The target was a bacterial cupin domain-containing protein: MTLKVDKARAPDGGAGYFDPQYVERRRLLPGVDAQLIWGERIMMGIIDIEPDAIVPWHSHPHEQCGRVLEGSAWFELKGHEKTLLVAGEHYVIPGYVPHQVTATDEGCVALDIWSPIREEYISDEIGFFSNGE

The starting antibody Fv, with its heavy chain (HC) and light chain (LC) each numbered sequentially, was: VH: EVQLQESGPSLVKPSQTLSLTCSVTGDSITNGLWSWIRKFPGNKLEYMGYIIRSGETGYHPSLKSRISITRDTSKNQYYLQLNSVTTEDTATYYCASGQGEVWGAGTTVTVSS VL: DIVLTQSPATLSVTPGDSVSLSCRASQSVYINLHWYQQKSHESPRLLIKYVSDLESGIPSRFSGSGSGTDFTLSINSVETEDFGMYFCQQQSLFTVTFGGGTKLEIK

A model of the two together, with the target as the first chain:
């Protein structure tokens, strides 16, 4: 007898399988939404950046890599030339490297992976900037 | 090479709306993000918010209910509106590129009866 | 909220002295810490980004160090044009805040 897999649960950092409708869609910044899952050491996010929206210059110790899944965005990494990445292209952002991402007028959906987990993304504290709408 | 210049009234009455204009030369306001920052008497700085190419904005949470940042790309200008001002909004107001890369000259606004 | 505490509030020195200005964050800001100078009747000027990266045109007598919560701006051999206010700023992804400032004044 095979036990049925239950996907109707929210991420909590433990083992499991998740249906996207049960993964909270969070507004991180104006025009930037994320769905996040994580374990003990690794966090994965689907980052939806609306047309022309910006993930402003920032730095974090977490190693980050990812792939553009849909659309395109300008990536700026300190020490590297500003570069357009399109669907299917990948990036590695070492820890502490300052970076900014600007979606084109097509918008951008990206898969991002961090290690260790971005604990600030798990907090229920709201972001400090929000669109007035 | 980027230059920013604030303009607007130097005196505003309590409960009215403070309106300021930032005129930008040397770059297009459609490139990156553009900010408003203010300095209170006593030298305390507060980052107020920004606007980006799409017209979307990010605001300081304490100002969210009464701030509006807008733009006119044809004039290469962006604007600050702050509603329902009190004497505590008396400050020097700066526009800035990015989150403080280049600052305008600043304009002092006094809120007084 | 991330609070940046600058000390001392006022630092009185003679030109030629070397000085250090402190900025302490209430929680780690990693290396997202920047320094500004504001002279009397001028707008702020960015001096240093990301703790230690001097902006173009800033004299090499300015330097920055630190990480996490404790940061220092150092001025080696203060010159008369260096007197004024110094602010630290943090830029996390979600907030931008400033320290209360240190006034550098002639003794």
């Amino acid at each position: 007898m095979t036990l049925k897999v239950d996907k109707a649960r929210a991420p909590d950092g433990g083992a499991g399988y998740f249906d996207p409708q049960y993964v909270e869609r969070r507004r991180l910044l104006p025009g930037v939404d994320a769905q996040l899952i994580w374990g003990e050491r690794i966090m994965m996010g689907i980052i939806d950046i609306e047309p022309d929206a910006i993930v402003p210059w920032h730095s974090h110790p977490h190693e980050q890599c990812g792939r553009v899944l849909e659309g395109s965005a300008w990536f700026e990494l300190k020490g590297h030339e500003k570069t357009l990445l399109v669907a299917g292209e990948h990036y590695v952002i070492p820890g502490y490297v300052p970076h900014q991402v600007t979606a084109t007028d097509e918008g951008c959906v990206a898969l991002d992976i961090w290690s260790p987990i971005r604990e600030e993304y798990i907090s229920d504290e709201i972001g400090f900037f929000s669109n007035g709408e | 090479e980027v230059q920013l210049q604030e303009s607007g009234p130097s005196l505003v009455k309590p409960s009215q709306t403070l309106s300021l204009t930032c005129s930008v030369t040397g770059d297009s306001i459609t490139n990156g993000l553009w900010s408003w920052i203010r300095k209170f008497p006593g030298n305390k700085l507060e980052y107020m918010g920004y606007i980006i190419r799409s017209g979307e904005t990010g605001y300081h949470p304490s100002l969210k209910s009464r701030i509006s940042i807008t733009r006119d790309t044809s004039k290469n200008q962006y604007y600050l509106q702050l509603n329902s001002v009190t004497t505590e909004d008396t400050a020097t107001y700066y526009c800035a590129s990015g989150q403080g890369e280049v600052w305008g000259a600043g304009t002092t606004v006094t809120v007084s009866s | 909220d991330i609070v940046l505490t600058q000390s001392p509030a006022t630092l009185s020195v003679t030109p030629g002295d070397s000085v250090s200005l402190s900025c302490r964050a209430s929680q780690s800001v990693y290396i997202n810490l920047h320094w500004y100078q504001q002279k009397s009747h001028e707008s702020p000027r960015l001096l240093i980004k990301y703790v230690s990266d001097l902006e173009s045109g800033i004299p090499s007598r300015f330097s920055g160090s630190g990480s996490g919560t404790d940061f220092t701006l150092s001025i080696n051999s203060v010159e008369t044009e260096d007197f004024g206010m110094y602010f630290c700023q943090q830029q996390s992804l979600f907030t931008v805040t400033f320290g209360g400032g240190t006034k550098l004044e002639i003794k």

All structures and effects described here were predicted by computation, and none was checked by experiment.

Consider HC Y50F, which was predicted to worsen binding. HC Tyr50, in CDR-H2, had packed against target Phe129, and with phenylalanine there the complex could no longer be modelled reliably. Only the hydroxyl had been removed, so it may have mattered, although the contacts did not show how.

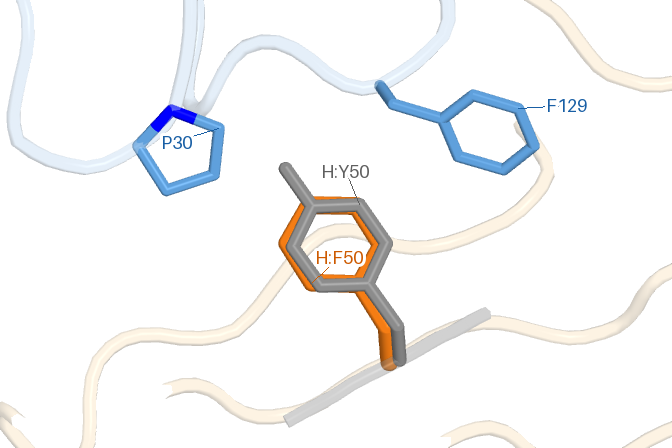
HC Y50F beside target Pro30 and Phe129, with the old side chain in gray, the new one in orange and the target's residues in blue. In every panel, a dashed line is a polar contact in that particular model; a bond that most other predictions lack is treated as absent in the text.

Predicted affinity following LC Y30Q turned out much lower. LC Tyr30, in CDR-L1, had rested on target Pro61, whereas the mutant found no convincing binding mode. Aromatic rings stack well on proline, and a flexible amide was probably a poor substitute.

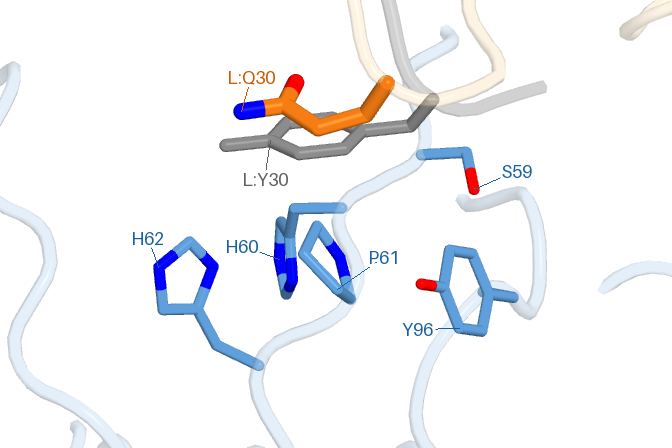
LC Y30Q with target Ser59, His60, Pro61, His62 and Tyr96.

Modelled binding after HC G58A was stronger. HC Gly58, in CDR-H2, had only grazed target Pro30 and Phe129, but alanine packed against both. Its methyl group plausibly filled a small gap between these nonpolar side chains, and this mutant became the current lead.

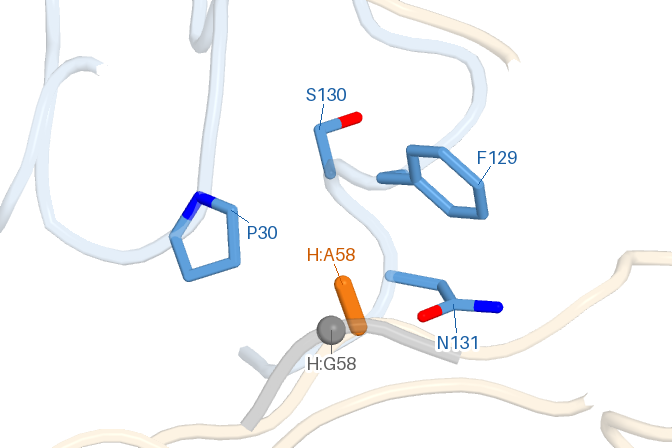
HC G58A with target Pro30, Phe129, Ser130 and Asn131.

Against the current lead, LC T95S was a predicted tie on binding. In CDR-L3, threonine had packed on target Phe128, while serine merely brushed Phe129. LC Asn32 gained a hydrogen bond to target Ser59 as LC Ile31 lost its packing there. The threonine methyl seemed dispensable, but the mutation was not kept.

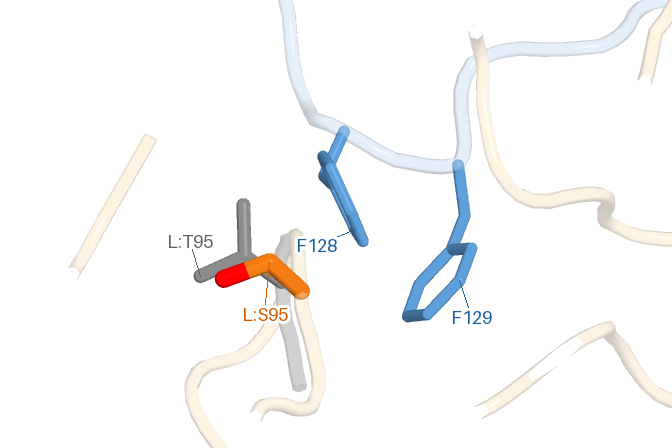
LC T95S with target Phe128 and Phe129.

The computed binding outcome for HC Y50R, relative to the current lead, was a heavy loss. HC Tyr50 now made only glancing contact with target Leu29, Pro30, Pro56 and Phe129, yet arginine left the pose uncertain. Those neighbours are all nonpolar and probably offered nothing to compensate a positive charge.

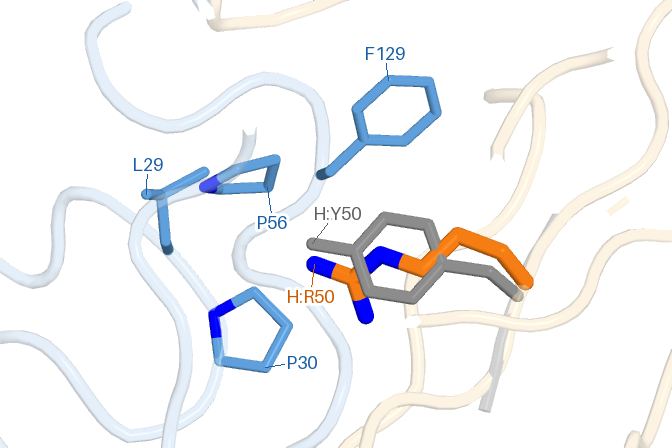
HC Y50R laid onto the earlier design's pose, with target Leu29, Pro30, Pro56 and Phe129.

LC I31L tended to leave predicted binding alone. Isoleucine at this CDR-L1 position had packed on target Ser59 and Tyr96, and leucine held only Tyr96. Next door, LC Asn32 traded packing on target Ser59 for a hydrogen bond to it. The exact branching apparently mattered little, and isoleucine stayed.

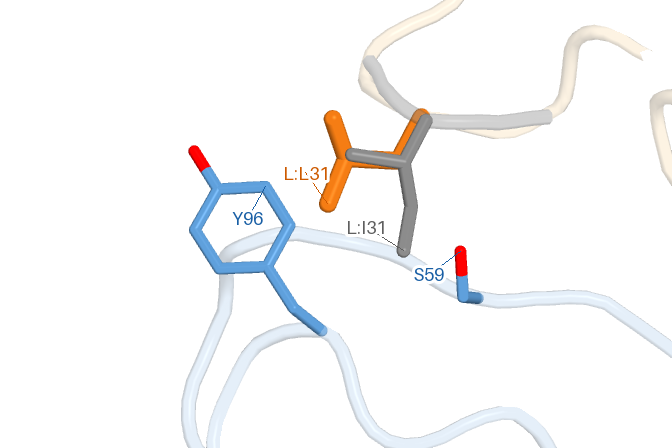
LC I31L with target Ser59 and Tyr96.

Affinity following HC Y59R + LC F94S was predicted to be far lower. HC Tyr59 had packed on target Asn131, and LC Phe94, in CDR-L3, on target Leu28, Leu29, Tyr121 and Ile126. The mutant could not be placed with confidence. Serine would cover little of that hydrophobic patch, but with both rings replaced together, the loss could not be assigned to either mutation.

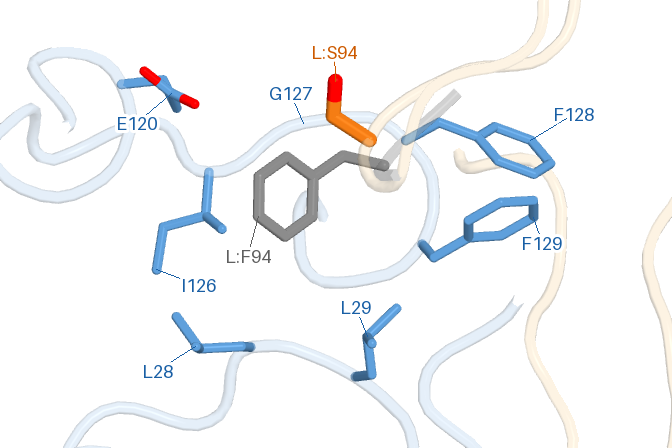
LC F94S with target residues including Leu28, Leu29, Ile126 and Phe128.

Predicted binding after HC A58L was about the same. Leucine packed on target Pro30 and Phe129 just as alanine had, and LC Asn32 picked up a hydrogen bond to target Ser59. The site accepted more bulk, but a methyl seemed enough to collect the benefit, so alanine remained.

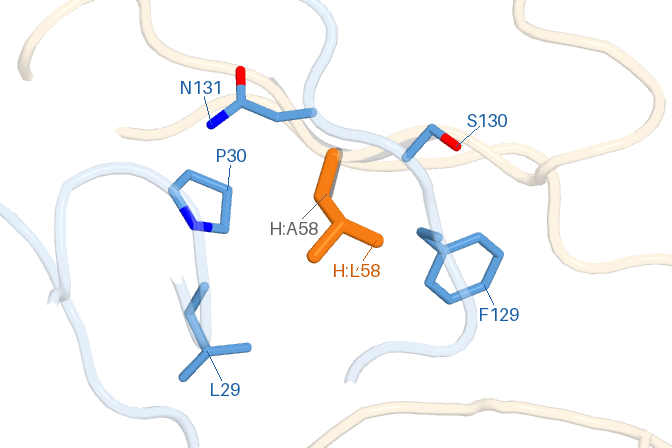
HC A58L with target Leu29, Pro30, Phe129, Ser130 and Asn131.

Against the current lead, LC L93G likely lost on binding in the model. LC Leu93, in CDR-L3, had packed on target Leu29 and His58, whereas glycine made no lasting contact. LC Ile31 also slipped off target Ser59, although LC Asn32 gained a hydrogen bond there. The lost nonpolar packing was the simplest explanation, perhaps compounded by a floppier loop.

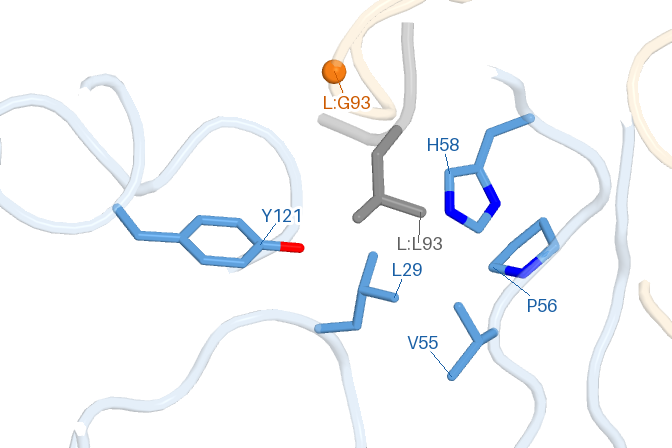
LC L93G with target Leu29, Val55, Pro56, His58 and Tyr121.

For HC R53K, the predicted binding outcome against the current lead was a gain. Arginine and lysine at this CDR-H2 position both packed on target Asp52 and formed a salt bridge with it. The charge pairing was preserved, but the contacts did not explain why lysine did better. This mutant became the current lead, carrying HC G58A with it.

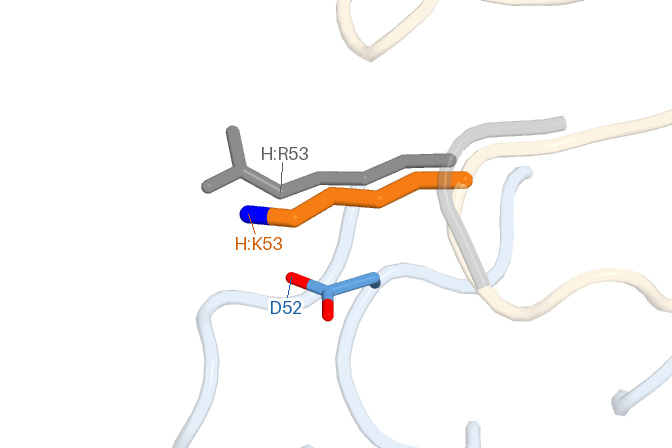
HC R53K with target Asp52.

Consider LC V96I, which barely shifted predicted binding. Both side chains packed on target Phe129 from CDR-L3, and elsewhere HC Gln99 gained a hydrogen bond to the backbone of target Trp57. Either branched nonpolar residue seemed to suit the ring, and valine was retained.

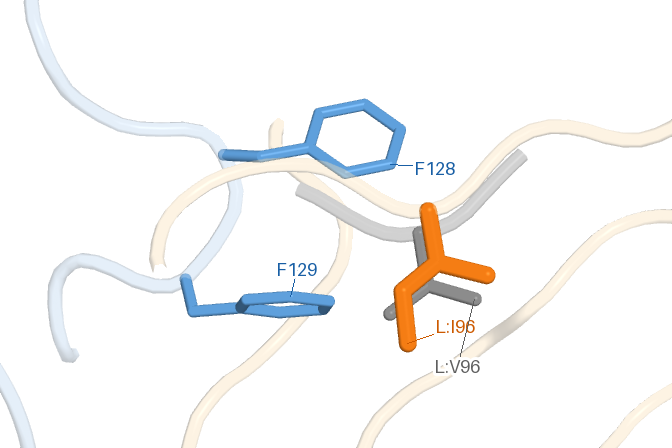
LC V96I with target Phe128 and Phe129.

Computed affinity following HC T57I turned out essentially unchanged. Threonine, in CDR-H2, had lightly touched target Pro30 and Gly132, and isoleucine only skimmed Pro30, while HC Tyr59 gained packing on target Ser130. The extra hydrophobic surface apparently found little to bury against, and the mutation was dropped.

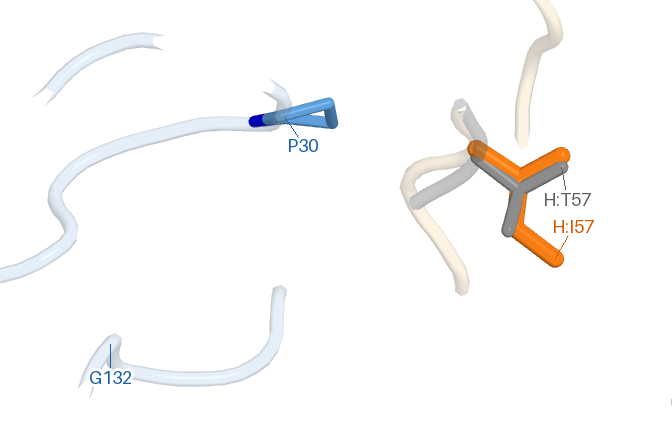
HC T57I with target Pro30 and Gly132.

Binding after HC Y50K was predicted to be much weaker. In the current lead HC Tyr50 packed on target Pro30, and lysine gave no dependable pose. As with arginine, a charge in nonpolar surroundings was a likely cause. Since even phenylalanine had fallen short, the site appeared to favor both the ring and its hydroxyl.

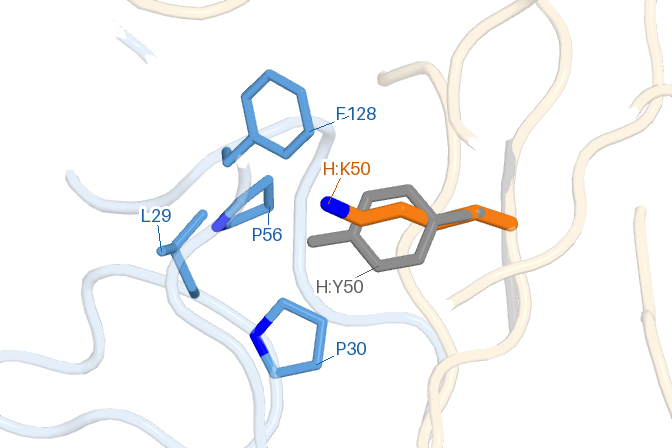
HC Y50K laid onto the earlier design's pose, with target Leu29, Pro30, Pro56 and Phe128.

Against the current lead, LC F94V lost on predicted binding. Phenylalanine had packed on target Leu28, Tyr121, Gly127 and Phe128. Valine kept the Gly127 contact and made a main-chain hydrogen bond with Phe128, but no longer reached Leu28 or Tyr121. Being hydrophobic was evidently not enough, and the patch probably needed the span of a ring.

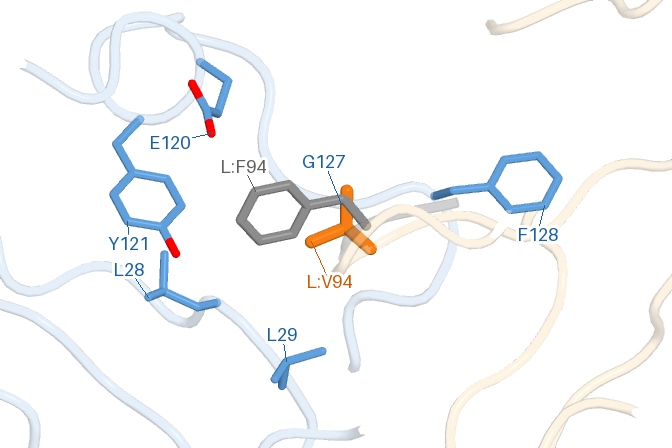
LC F94V with target residues including Leu28, Tyr121, Gly127 and Phe128.

The modelled binding outcome for HC L33D, compared with the current lead, was a large loss. HC Leu33, in CDR-H1, had packed on target Pro56, and the aspartate mutant had no well-defined pose. A carboxylate against proline would probably shed water without finding a polar partner.

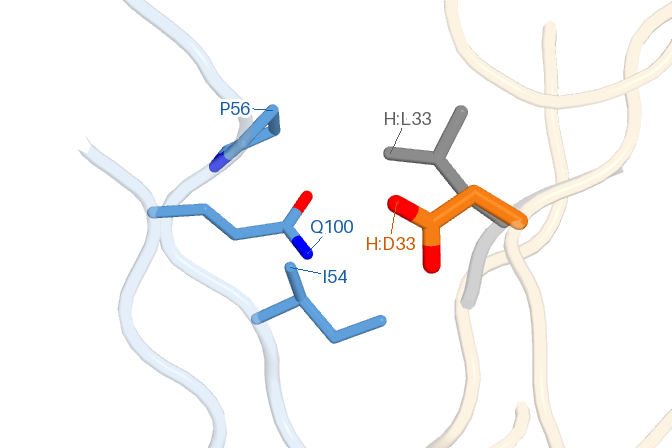
HC L33D laid onto the earlier design's pose, with target Ile54, Pro56 and Gln100.

HC E56L + LC I31Q was predicted to improve binding greatly. HC Glu56, in CDR-H2, had packed on target Pro30 while sitting near the like charge of target Glu50, and leucine packed on target Glu133 instead. LC Gln31 kept the contact with target Tyr96 but not Ser59. LC Tyr30 gained packing on target His60 and a hydrogen bond to target Glu120, while HC Tyr50 lost its packing on target Pro30.

Relief of charge repulsion and a better-seated CDR-L1 were both plausible explanations, but neither mutation was tried alone, so neither could take the credit. Both were carried into the current lead.

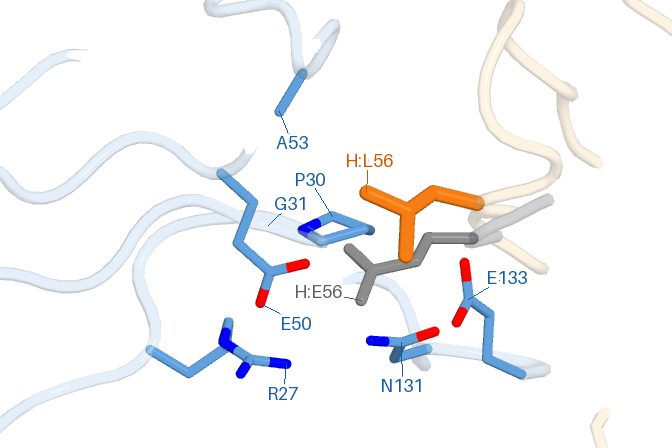
HC E56L with target residues including Pro30, Glu50 and Glu133.

Predicted affinity following HC Y50K + LC L93V turned out far lower. HC Tyr50 had been just touching target Pro30 and Pro56, and LC Leu93 had packed on target Leu29, His58 and Tyr121. No reliable complex emerged for the mutant. Valine might have shortened the reach of CDR-L3, but HC Y50K alone had been very damaging in an earlier lead and could have accounted for the result.

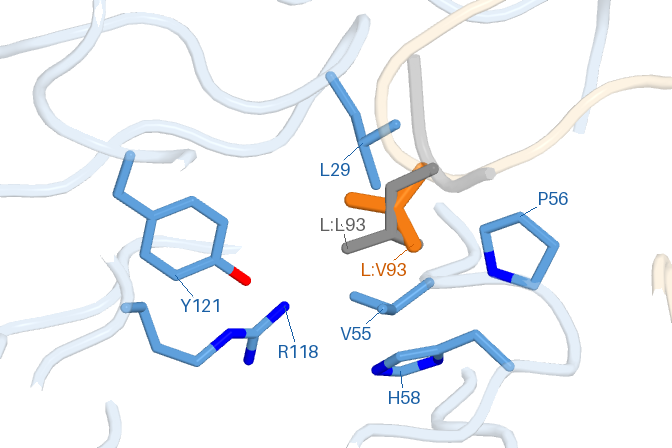
LC L93V with target residues including Leu29, His58 and Tyr121.

The best design overall carried HC R53K + HC E56L + HC G58A + LC I31Q. It was predicted to bind far better than the starting Fv, with a confidently modelled interface.

Its sequence was: VH: EVQLQESGPSLVKPSQTLSLTCSVTGDSITNGLWSWIRKFPGNKLEYMGYIIKSGLTAYHPSLKSRISITRDTSKNQYYLQLNSVTTEDTATYYCASGQGEVWGAGTTVTVSS VL: DIVLTQSPATLSVTPGDSVSLSCRASQSVYQNLHWYQQKSHESPRLLIKYVSDLESGIPSRFSGSGSGTDFTLSINSVETEDFGMYFCQQQSLFTVTFGGGTKLEIK

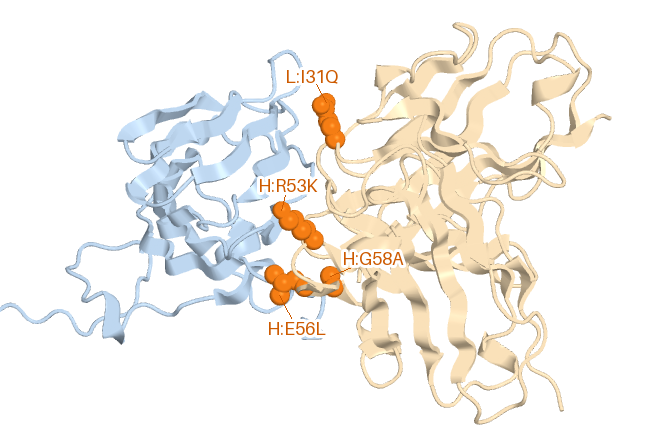
The whole final complex, with the target in pale blue, the binder in pale orange and the side chains that differ from the start as orange spheres.

The predictions favored a binder that covered this target's nonpolar loop and strand residues with well-fitted side chains. That meant a large aromatic at LC 94 against target Leu28, Tyr121 and Ile126, leucine at LC 93 against target Leu29 and His58, and leucine at HC 33 on target Pro56. Tyrosine was preferred at LC 30, along target His60 to His62 and hydrogen-bonded to Glu120. It was also preferred at HC 50, despite light contacts there. Target Phe129 was best served with a nonpolar side chain at HC 58, where alanine sufficed, alongside HC Tyr47 and valine or isoleucine at LC 96.

Among the polar contacts, the models favored lysine over arginine at HC 53 beside target Asp52, although the final model showed packing there without the earlier salt bridge. Leucine at HC 56, replacing an acid near target Glu50, was favored together with glutamine at LC 31. The hydrogen bond from LC Asn32 to the target Ser59 backbone and the salt bridge from LC Asp53 to target Lys78 were present in both the starting and final designs, but neither residue was mutated.

The predictions argued against putting a charge at HC 33 or HC 50, giving up the tyrosine at HC 50 or LC 30, and shrinking LC 93 or LC 94. Extra bulk at HC 57, HC 58 or LC 96 was tolerated but brought no predicted gain.